# Side-chain swaps in a nanobody against a Noviherbaspirillum Hpt domain

This site asks a binder to cover a largely helical surface where nonpolar side chains lie among acids and bases. Burying the nonpolar groups is favorable, but any charged or polar group buried with them needs a partner to replace the water it loses.

The target is an Hpt domain-containing protein from Noviherbaspirillum, possibly one domain of it, and the binder is a nanobody. All structures and binding outcomes here are model predictions, which experiments might not bear out.

Target sequence: MTPPPVYRCCQPGLLFDAVDRDAVIFLDLAQVFHQETIARFDDIVRASAAGAFADMGYEAHSLKGTVGAVGATGLVQLLRDIETAGLEQRRPCTAEQLAQLQQQLQAARDDMAAFVATLQQPD

Starting nanobody: QVQLVESGGGLVQAGGSLRLSCAASGYSFGLLEMGWFRQAPGKEREGVAAMNVLNGFKLYADSVKGRFTISRDKGKNTVYLQMDSLKPEDTATYYCAADRLGRSLRGYEHWGQGTQVTVSS

The predicted pose of the binder on its target:
Amino acid sequence: MTPPPVYRCCQPGLLFDAVDRDAVIFLDLAQVFHQETIARFDDIVRASAAGAFADMGYEAHSLKGTVGAVGATGLVQLLRDIETAGLEQRRPCTAEQLAQLQQQLQAARDDMAAFVATLQQPD
Amino acid sequence: QVQLVESGGGLVQAGGSLRLSCAASGYSFGLLEMGWFRQAPGKEREGVAAMNVLNGFKLYADSVKGRFTISRDKGKNTVYLQMDSLKPEDTATYYCAADRLGRSLRGYEHWGQGTQVTVSS
């Protein structure tokens, strides 16, 4: 018996619905999601360490939009805080913020992968 | 293929307003991030405003905060830039750009041809 997927961080179905449940478009966007959540995290870490706080804030904004497309409300709030820290407060991320961001992004990627698996299963 | 068409540019006196439109067509990839960039002669292209067209999150360059407003229609096919309190420094070619899940300042994949905005003193 195959248990149903349990989504811990986001709701991939929201993005699927947003593309009219077109599996081809969704699979492409899922790959972009995977790539962007890794790349933007790395960019946030780099900008924070370099004191490039405007860049940090712009990267946080971009990633906030990406995770918002899949309903990751906890990630959206964390990234809003990082965006504000960069753009308004000119402060780096804390180590705790970065650890939480990394962990929740991985959980969101896992949720997306689980959903992709449901789209690729034969009858 | 995705096509982006800007409109609404023109000549305006300082303190005036313009509204730029960007219509997207050819939706083979689900465009979810759109933005406005500008380039003055002899200067580097700079980001002006961006939004995620699915959830409405917005970002503005400091130089235009409070004067420019990015928005979309409910059909999600058109993004606008309302430019108020225009200054001669806002003179530039304005470009619409779009990407699937956003790559703010990372080189968007799709670009319009640009529309000229000229602000006279």

Numbering runs sequentially along each chain, with no antibody scheme. Every swap is in the binder and is made on the best design so far, initially the starting nanobody.

## Round 1: R100V and L105M

In CDR3, Arg100 forms a salt bridge with target Asp28 and rests against target Leu29 and Val32. Binder Leu105 contacts target Tyr58.

The swaps render the binder far less potent in predicted binding and are dropped. No reliable pose emerges. Valine has neither arginine's charge nor its reach, a plausible cost, though methionine may share the blame.

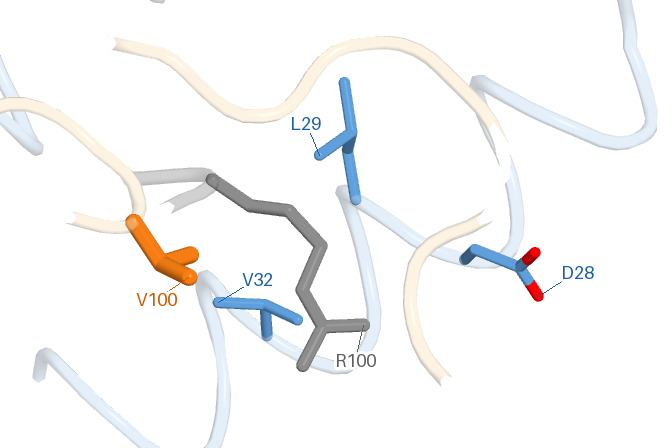
R100V beside target Asp28, Leu29 and Val32, with the old side chain gray, the new one orange and target residues blue. Each close-up shows one of several predicted models, with close polar atoms joined by dashes; the text follows the consensus of the predictions, so the two can differ.

## Round 2: N52R and F57V

In CDR2, Asn52 sits against target Gly65 and hydrogen-bonds to its backbone. Binder Phe57 lies on target Lys64 and Val76.

Predicted recognition of the target is far poorer, and the pair is set aside. The binding mode is uncertain. Arginine may be too long for a spot so close to the helix backbone, and valine covers less surface than a ring.

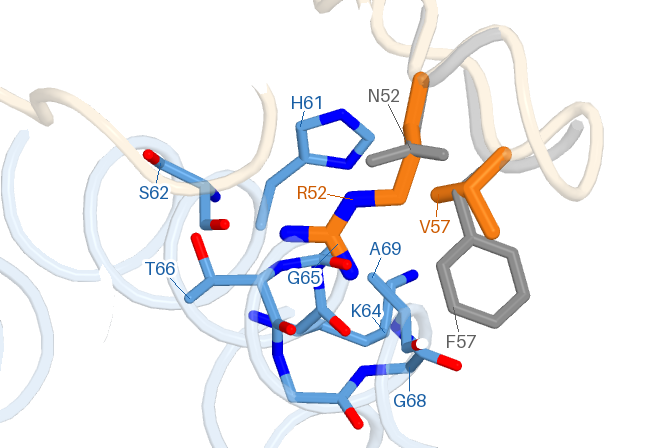
N52R and F57V, laid onto the earlier pose, near target His61, Lys64, Gly65 and Gly68.

## Round 3: G30F and K58D

Gly30 in CDR1 only grazes target Ile25 and Leu29, while Lys58 in CDR2 brushes target His61.

Predicted binding versus the best design so far: about equivalent, so neither swap is kept. Binder Phe30 settles against target Ile25, and binder Asp58 stays peripheral. An added hydrophobic contact does not guarantee a gain.

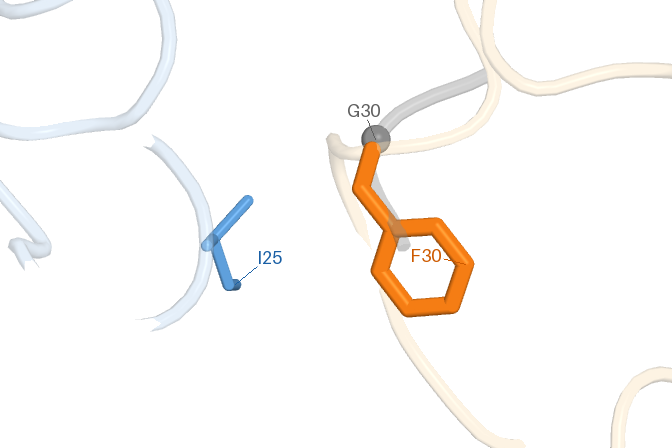
G30F next to target Ile25.

## Round 4: L54E and L105I

Leu54 in CDR2 covers target Ala18 and Ala69, and binder Leu105 meets target Tyr58.

The complex is predicted to be far looser, and both leucines stay. The variant cannot be placed with confidence. Two alanine methyl groups offer a carboxylate no compensation for lost water, although isoleucine's different branching could also matter.

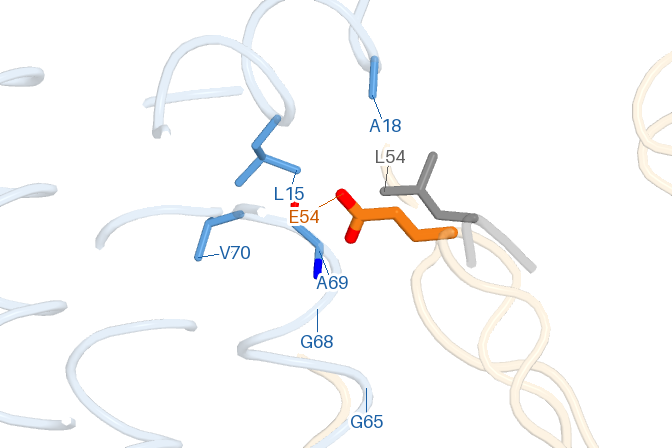
L54E, laid onto the earlier pose, near target Leu15, Ala18 and Ala69.

## Round 5: L101P and S104V

Leu101 in CDR3 nestles among target Leu29, Val32, Phe33 and Thr66. Binder Ser104 skims target Tyr58, Glu59, His61 and Ser62.

Against the best design so far, this variant loses heavily on predicted affinity and is discarded. Its pose is unresolved. Proline may fill the hydrophobic patch poorly and distort the loop, while branched valine may crowd the helix.

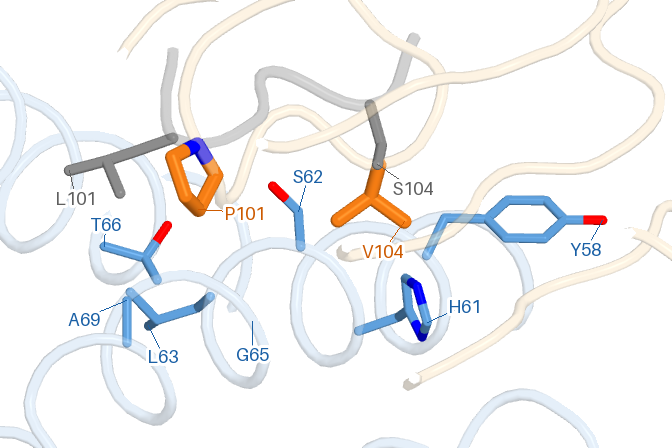
L101P and S104V, laid onto the earlier pose, near target Tyr58, Ser62, Thr66 and Ala69.

## Round 6: L59N and R100Y

Leu59 in CDR2 leans on target Tyr58 and His61. Binder Arg100 pairs with target Asp28 and lies over target Leu29 and Val32.

These swaps render the binder much less potent in the model and are not kept. No dependable pose is found. Asparagine offers the two rings less nonpolar surface, and tyrosine, like valine earlier, cannot form the salt bridge. Either loss could be responsible.

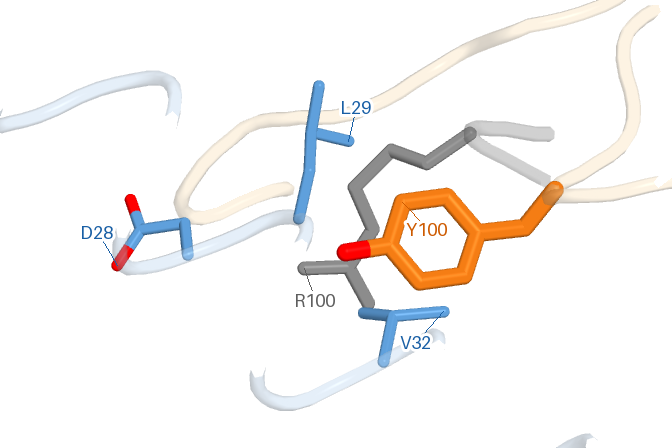
R100Y beside target Asp28, Leu29 and Val32.

## Round 7: A50L and L101K

Ala50 in CDR2 hardly reaches target His61, whereas binder Leu101 occupies the patch around target Phe33.

Modelled recognition is far poorer, so the pair is dropped. The geometry is uncertain, but lysine would bring a charge into mostly nonpolar surroundings. The larger leucine at binder position 50 might also disturb nearby packing.

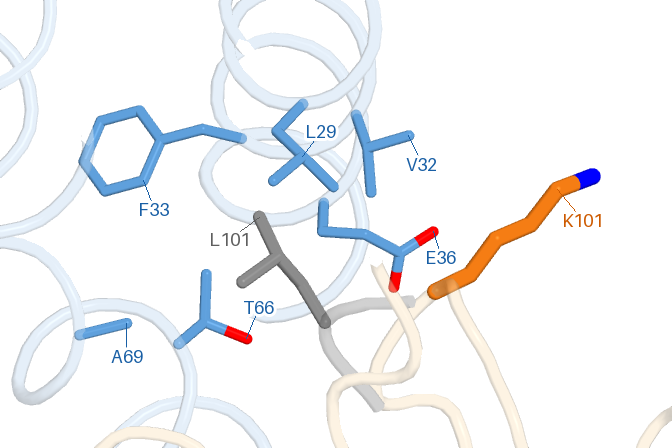
L101K among target Leu29, Val32, Phe33 and Thr66.

## Round 8: L101T and S104T

Binder Leu101 again starts on the hydrophobic patch, and binder Ser104 lightly touches the target helix bearing Tyr58 and Ser62.

Predicted binding versus the best design so far: far worse, and neither threonine stays. No trustworthy pose results. Threonine is shorter and more polar than leucine, and bulkier than serine, so it may underfill one spot and crowd the other.

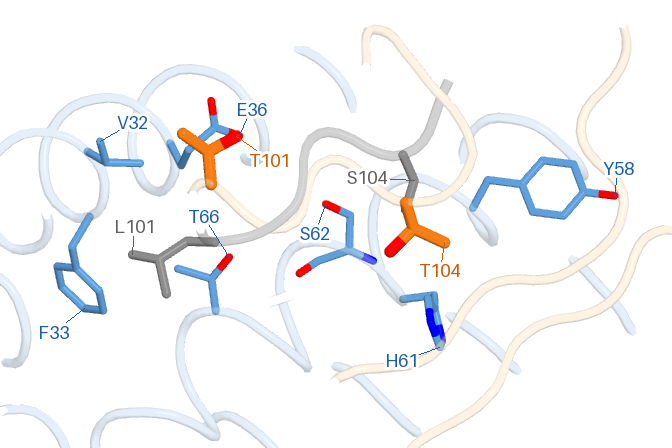
L101T and S104T, laid onto the earlier pose, near target Val32, Phe33, Tyr58 and Ser62.

## Round 9: F57Y and L105I

Binder Phe57 rests on target Lys64 and Val76, and binder Leu105 on target Tyr58.

The modelled complex is likely looser, and these conservative swaps are discarded. With no settled pose, the cause is unclear. Tyrosine's hydroxyl may fit badly, or isoleucine, also present in round 4, may alter the CDR3 loop.

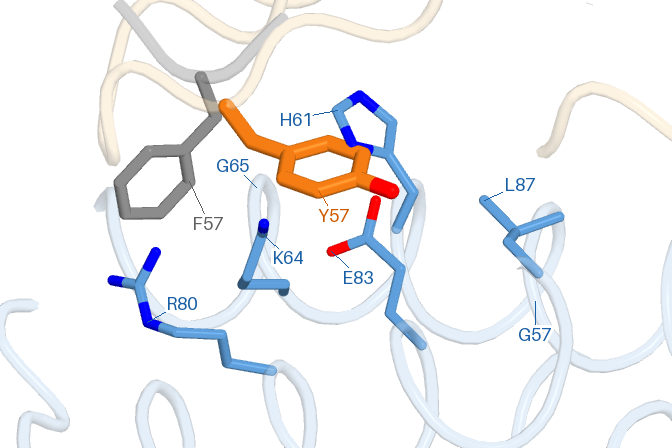
F57Y, laid onto the earlier pose, near target His61, Lys64 and Arg80.

## Round 10: F57W and S104H

Binder Phe57 covers target Lys64 and Val76, while binder Ser104 lies just off target Tyr58 and Ser62.

This variant loses to the best design so far on predicted affinity and is set aside. Its placement is unreliable. Both side chains grow, so crowding at either position is possible.

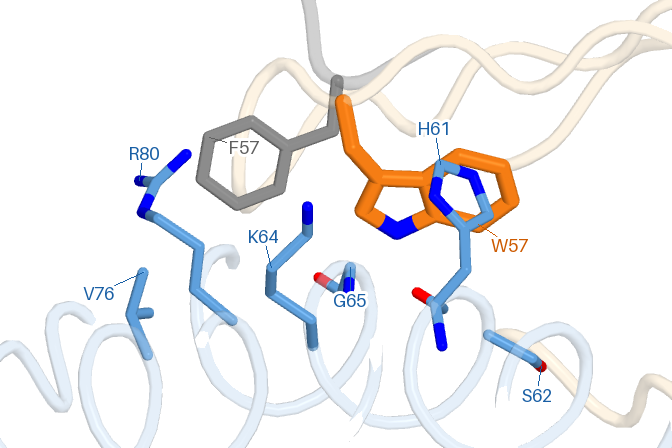
F57W, laid onto the earlier pose, near target Lys64, Val76 and Arg80.

## Round 11: L32V and F57T

Leu32 in CDR1 makes glancing contact with target Leu15 and Leu29. Binder Phe57 sits on target Lys64 and Val76.

The swaps render the binder far less potent by prediction and are dropped. No convincing pose appears. Both side chains shrink, probably giving up nonpolar packing, but their effects cannot be separated.

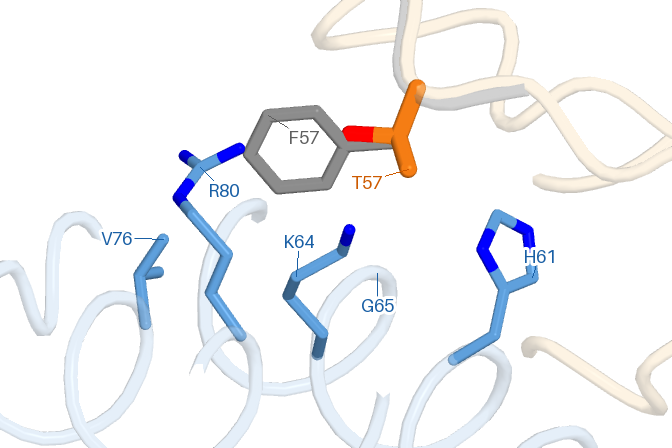
F57T, laid onto the earlier pose, near target His61, Lys64 and Val76.

## Round 12: L101F and L105F

Binder Leu101 contacts target Leu29, Val32, Phe33 and Thr66, and binder Leu105 contacts target Tyr58.

Predicted recognition is better, and this variant becomes the best design so far. Binder Phe101 keeps the same partners, while Phe105 has no stable target contact. Binder Ser104 now lies against target Tyr58 and hydrogen-bonds to its backbone, and binder Leu32 meets target Leu29. The ring at 101 may fill the patch more fully, though Phe105 could contribute by reshaping the loop.

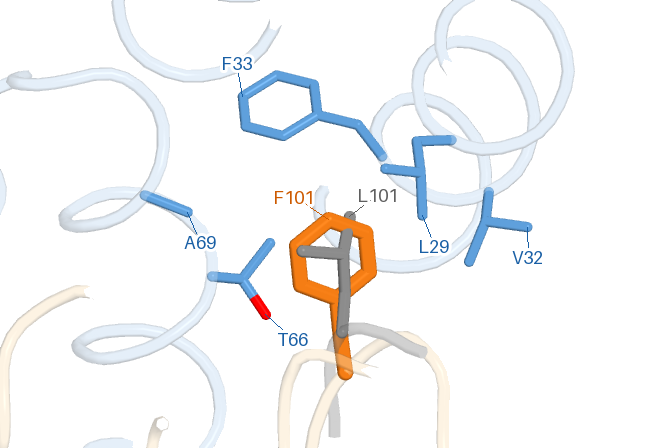
L101F among target Leu29, Val32, Phe33, Thr66 and Ala69.

## Round 13: D99A and S104A

Asp99 in CDR3 has no lasting target contact. Binder Ser104 has its new packing and hydrogen bond with target Tyr58.

Predicted binding versus the best design so far: better, and both alanines are carried forward. Binder Ala99 stays off the target. Binder Ala104 still meets target Tyr58, and its backbone hydrogen-bonds to target Ser62, a bond that binder Gly102 gives up. Binder Arg103 loses a salt bridge to target Glu36 and moves against target Arg40, while binder Leu32 slips off target Leu29. CDR3 appears to reseat, and either swap could drive that.

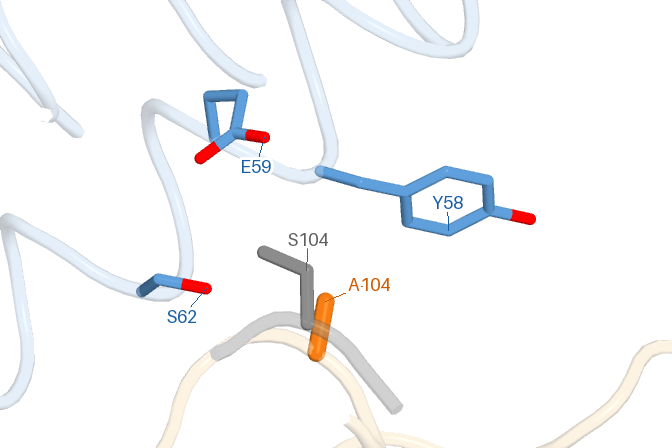
S104A beside target Tyr58, Glu59 and Ser62.

## Round 14: F29R and E109D

Phe29 in CDR1 only brushes target Val19 and Ile25. Glu109 in CDR3 makes no consistent target contact.

The predicted complex is likely no different in tightness, so the swaps are not kept. Binder Arg29 lies along target Val19, Asp20 and Ile25 and forms a salt bridge with target Asp22. Binder Asp109 stays away from the interface. The new ion pair may only repay its cost in lost water, or E109D may offset it.

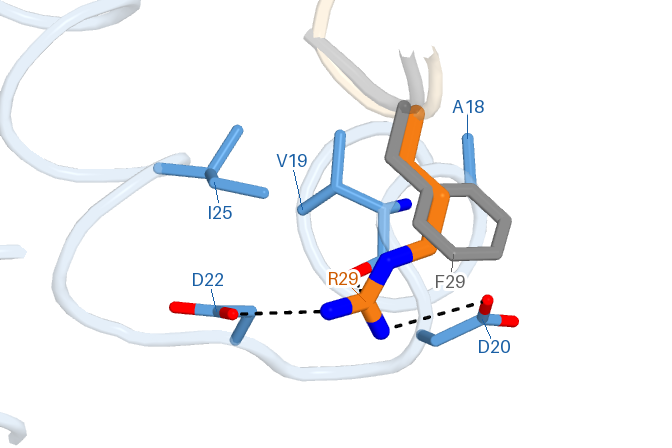
F29R near target Val19, Asp20, Asp22 and Ile25.

## Round 15: F29R and K58T

Binder Phe29 again starts at the fringe of target Val19 and Ile25, and binder Lys58 just reaches target His61.

Against the best design so far, this variant wins on predicted affinity and takes its place. Binder Arg29 contacts target Ile25 and now bridges both Asp20 and Asp22 in a target loop. Binder Thr58 remains marginal. The added ion pairing may help, but F29R also appears in the preceding tie, so the gain could depend on adding K58T or omitting E109D.

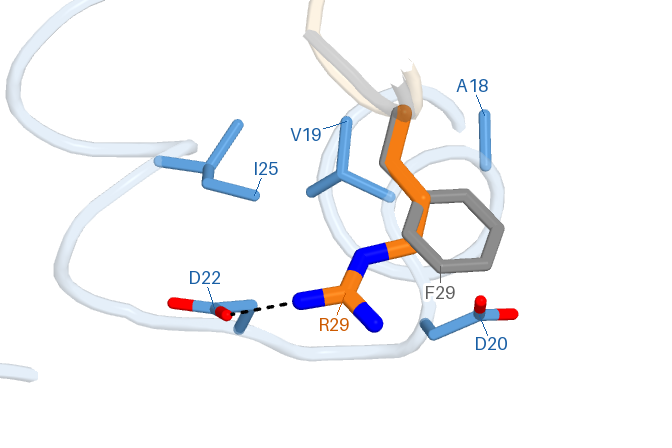
F29R near target Asp20, Asp22 and Ile25.

## Round 16: G102S and R103S

In CDR3, Gly102 grazes target Ser62. Binder Arg103 now forms salt bridges with target Asp43 and Glu59, while lying against the like-charged target Arg40.

The swaps render the binder less potent in predicted binding and are dropped. Both serines hydrogen-bond through their backbones to target Ser62, but the Arg103 salt bridges vanish and binder Arg106 comes close to target Arg40. The hydrogen bonds apparently cannot make up for the poorer charge balance.

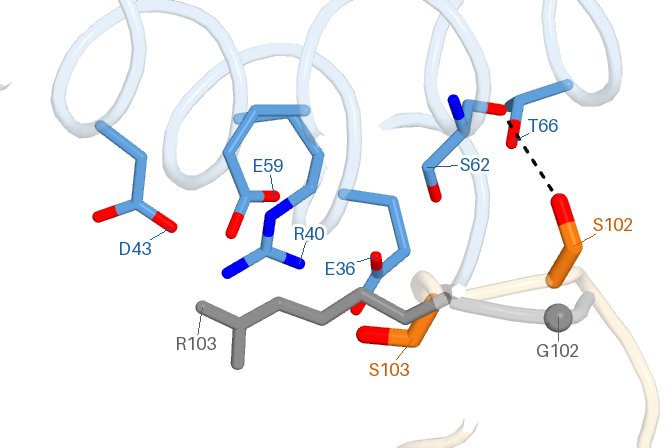
G102S and R103S near target Arg40, Asp43, Glu59 and Ser62.

## Round 17: F57D and R103S

Binder Phe57 spreads over target Lys64, Gly65 and Val76, and binder Arg103 bridges target Asp43 and Glu59.

Predicted recognition is poorer, and neither swap is kept. Binder Asp57 scarcely reaches target Lys64 despite the opposite charge, and binder Ser103 merely skims target Ser62. Binder Leu54 leaves target Ala18, the backbone bond to target Ser62 passes from binder Ala104 to Gly102, and binder Arg106 again approaches target Arg40. Lost ring packing and lost salt bridges probably both count.

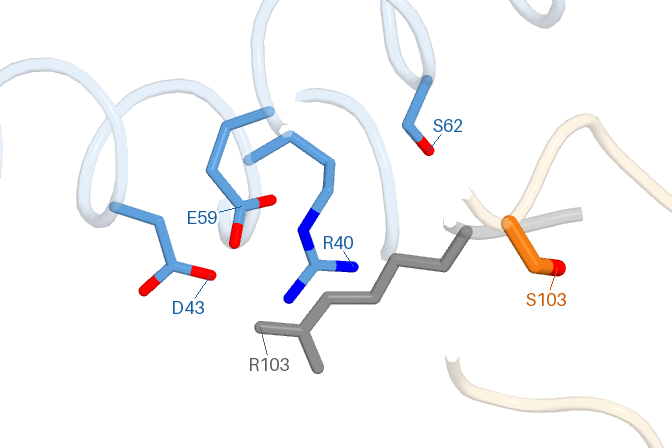
R103S near target Arg40, Asp43, Glu59 and Ser62.

## What this target wants from a binder

The best design overall comes from round 15 and carries F29R, K58T, D99A, L101F, S104A and L105F. It is predicted to bind far better than the start, with moderate confidence in the modelled interface.

Final nanobody: QVQLVESGGGLVQAGGSLRLSCAASGYSRGLLEMGWFRQAPGKEREGVAAMNVLNGFTLYADSVKGRFTISRDKGKNTVYLQMDSLKPEDTATYYCAAARFGRAFRGYEHWGQGTQVTVSS

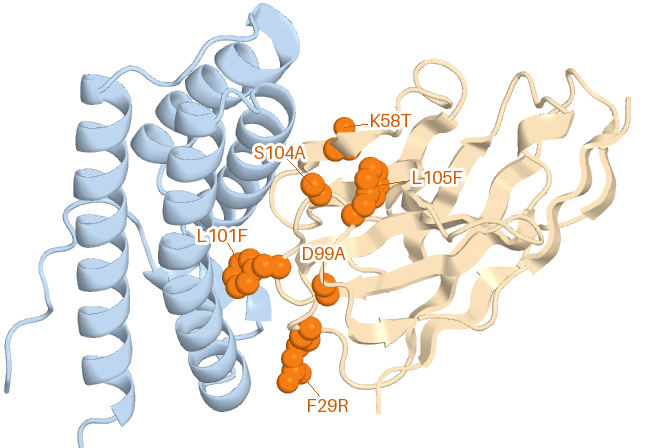
The whole final complex, with the target pale blue, the binder pale orange and side chains that differ from the start as orange spheres.

Because the swaps come in pairs, preferences at single positions are inferences. In CDR3, the predictions favor a large hydrophobic residue at binder position 101, with phenylalanine covering target Leu29, Val32, Phe33 and Thr66. They favor a small residue at binder position 104, where alanine fits beside target Tyr58 and Ser62.

In CDR2, they favor keeping Asn52 for its bond to the backbone of target Gly65, and three nonpolar side chains: Leu54 over target Ala18 and Ala69, Phe57 over target Lys64 and Val76, and Leu59 against target Tyr58 and His61.

The target's acids appear to suit arginine. Binder Arg100 pairs with target Asp28, binder Arg103 with target Asp43 and Glu59, and, with less certain benefit, binder Arg29 with target Asp20 and Asp22.

The predictions argue against removing Arg100 or Arg103 from the binder, putting proline or a polar residue at its position 101, enlarging position 104, adding charge at 52 or 54, and replacing Phe57, even with another aromatic residue.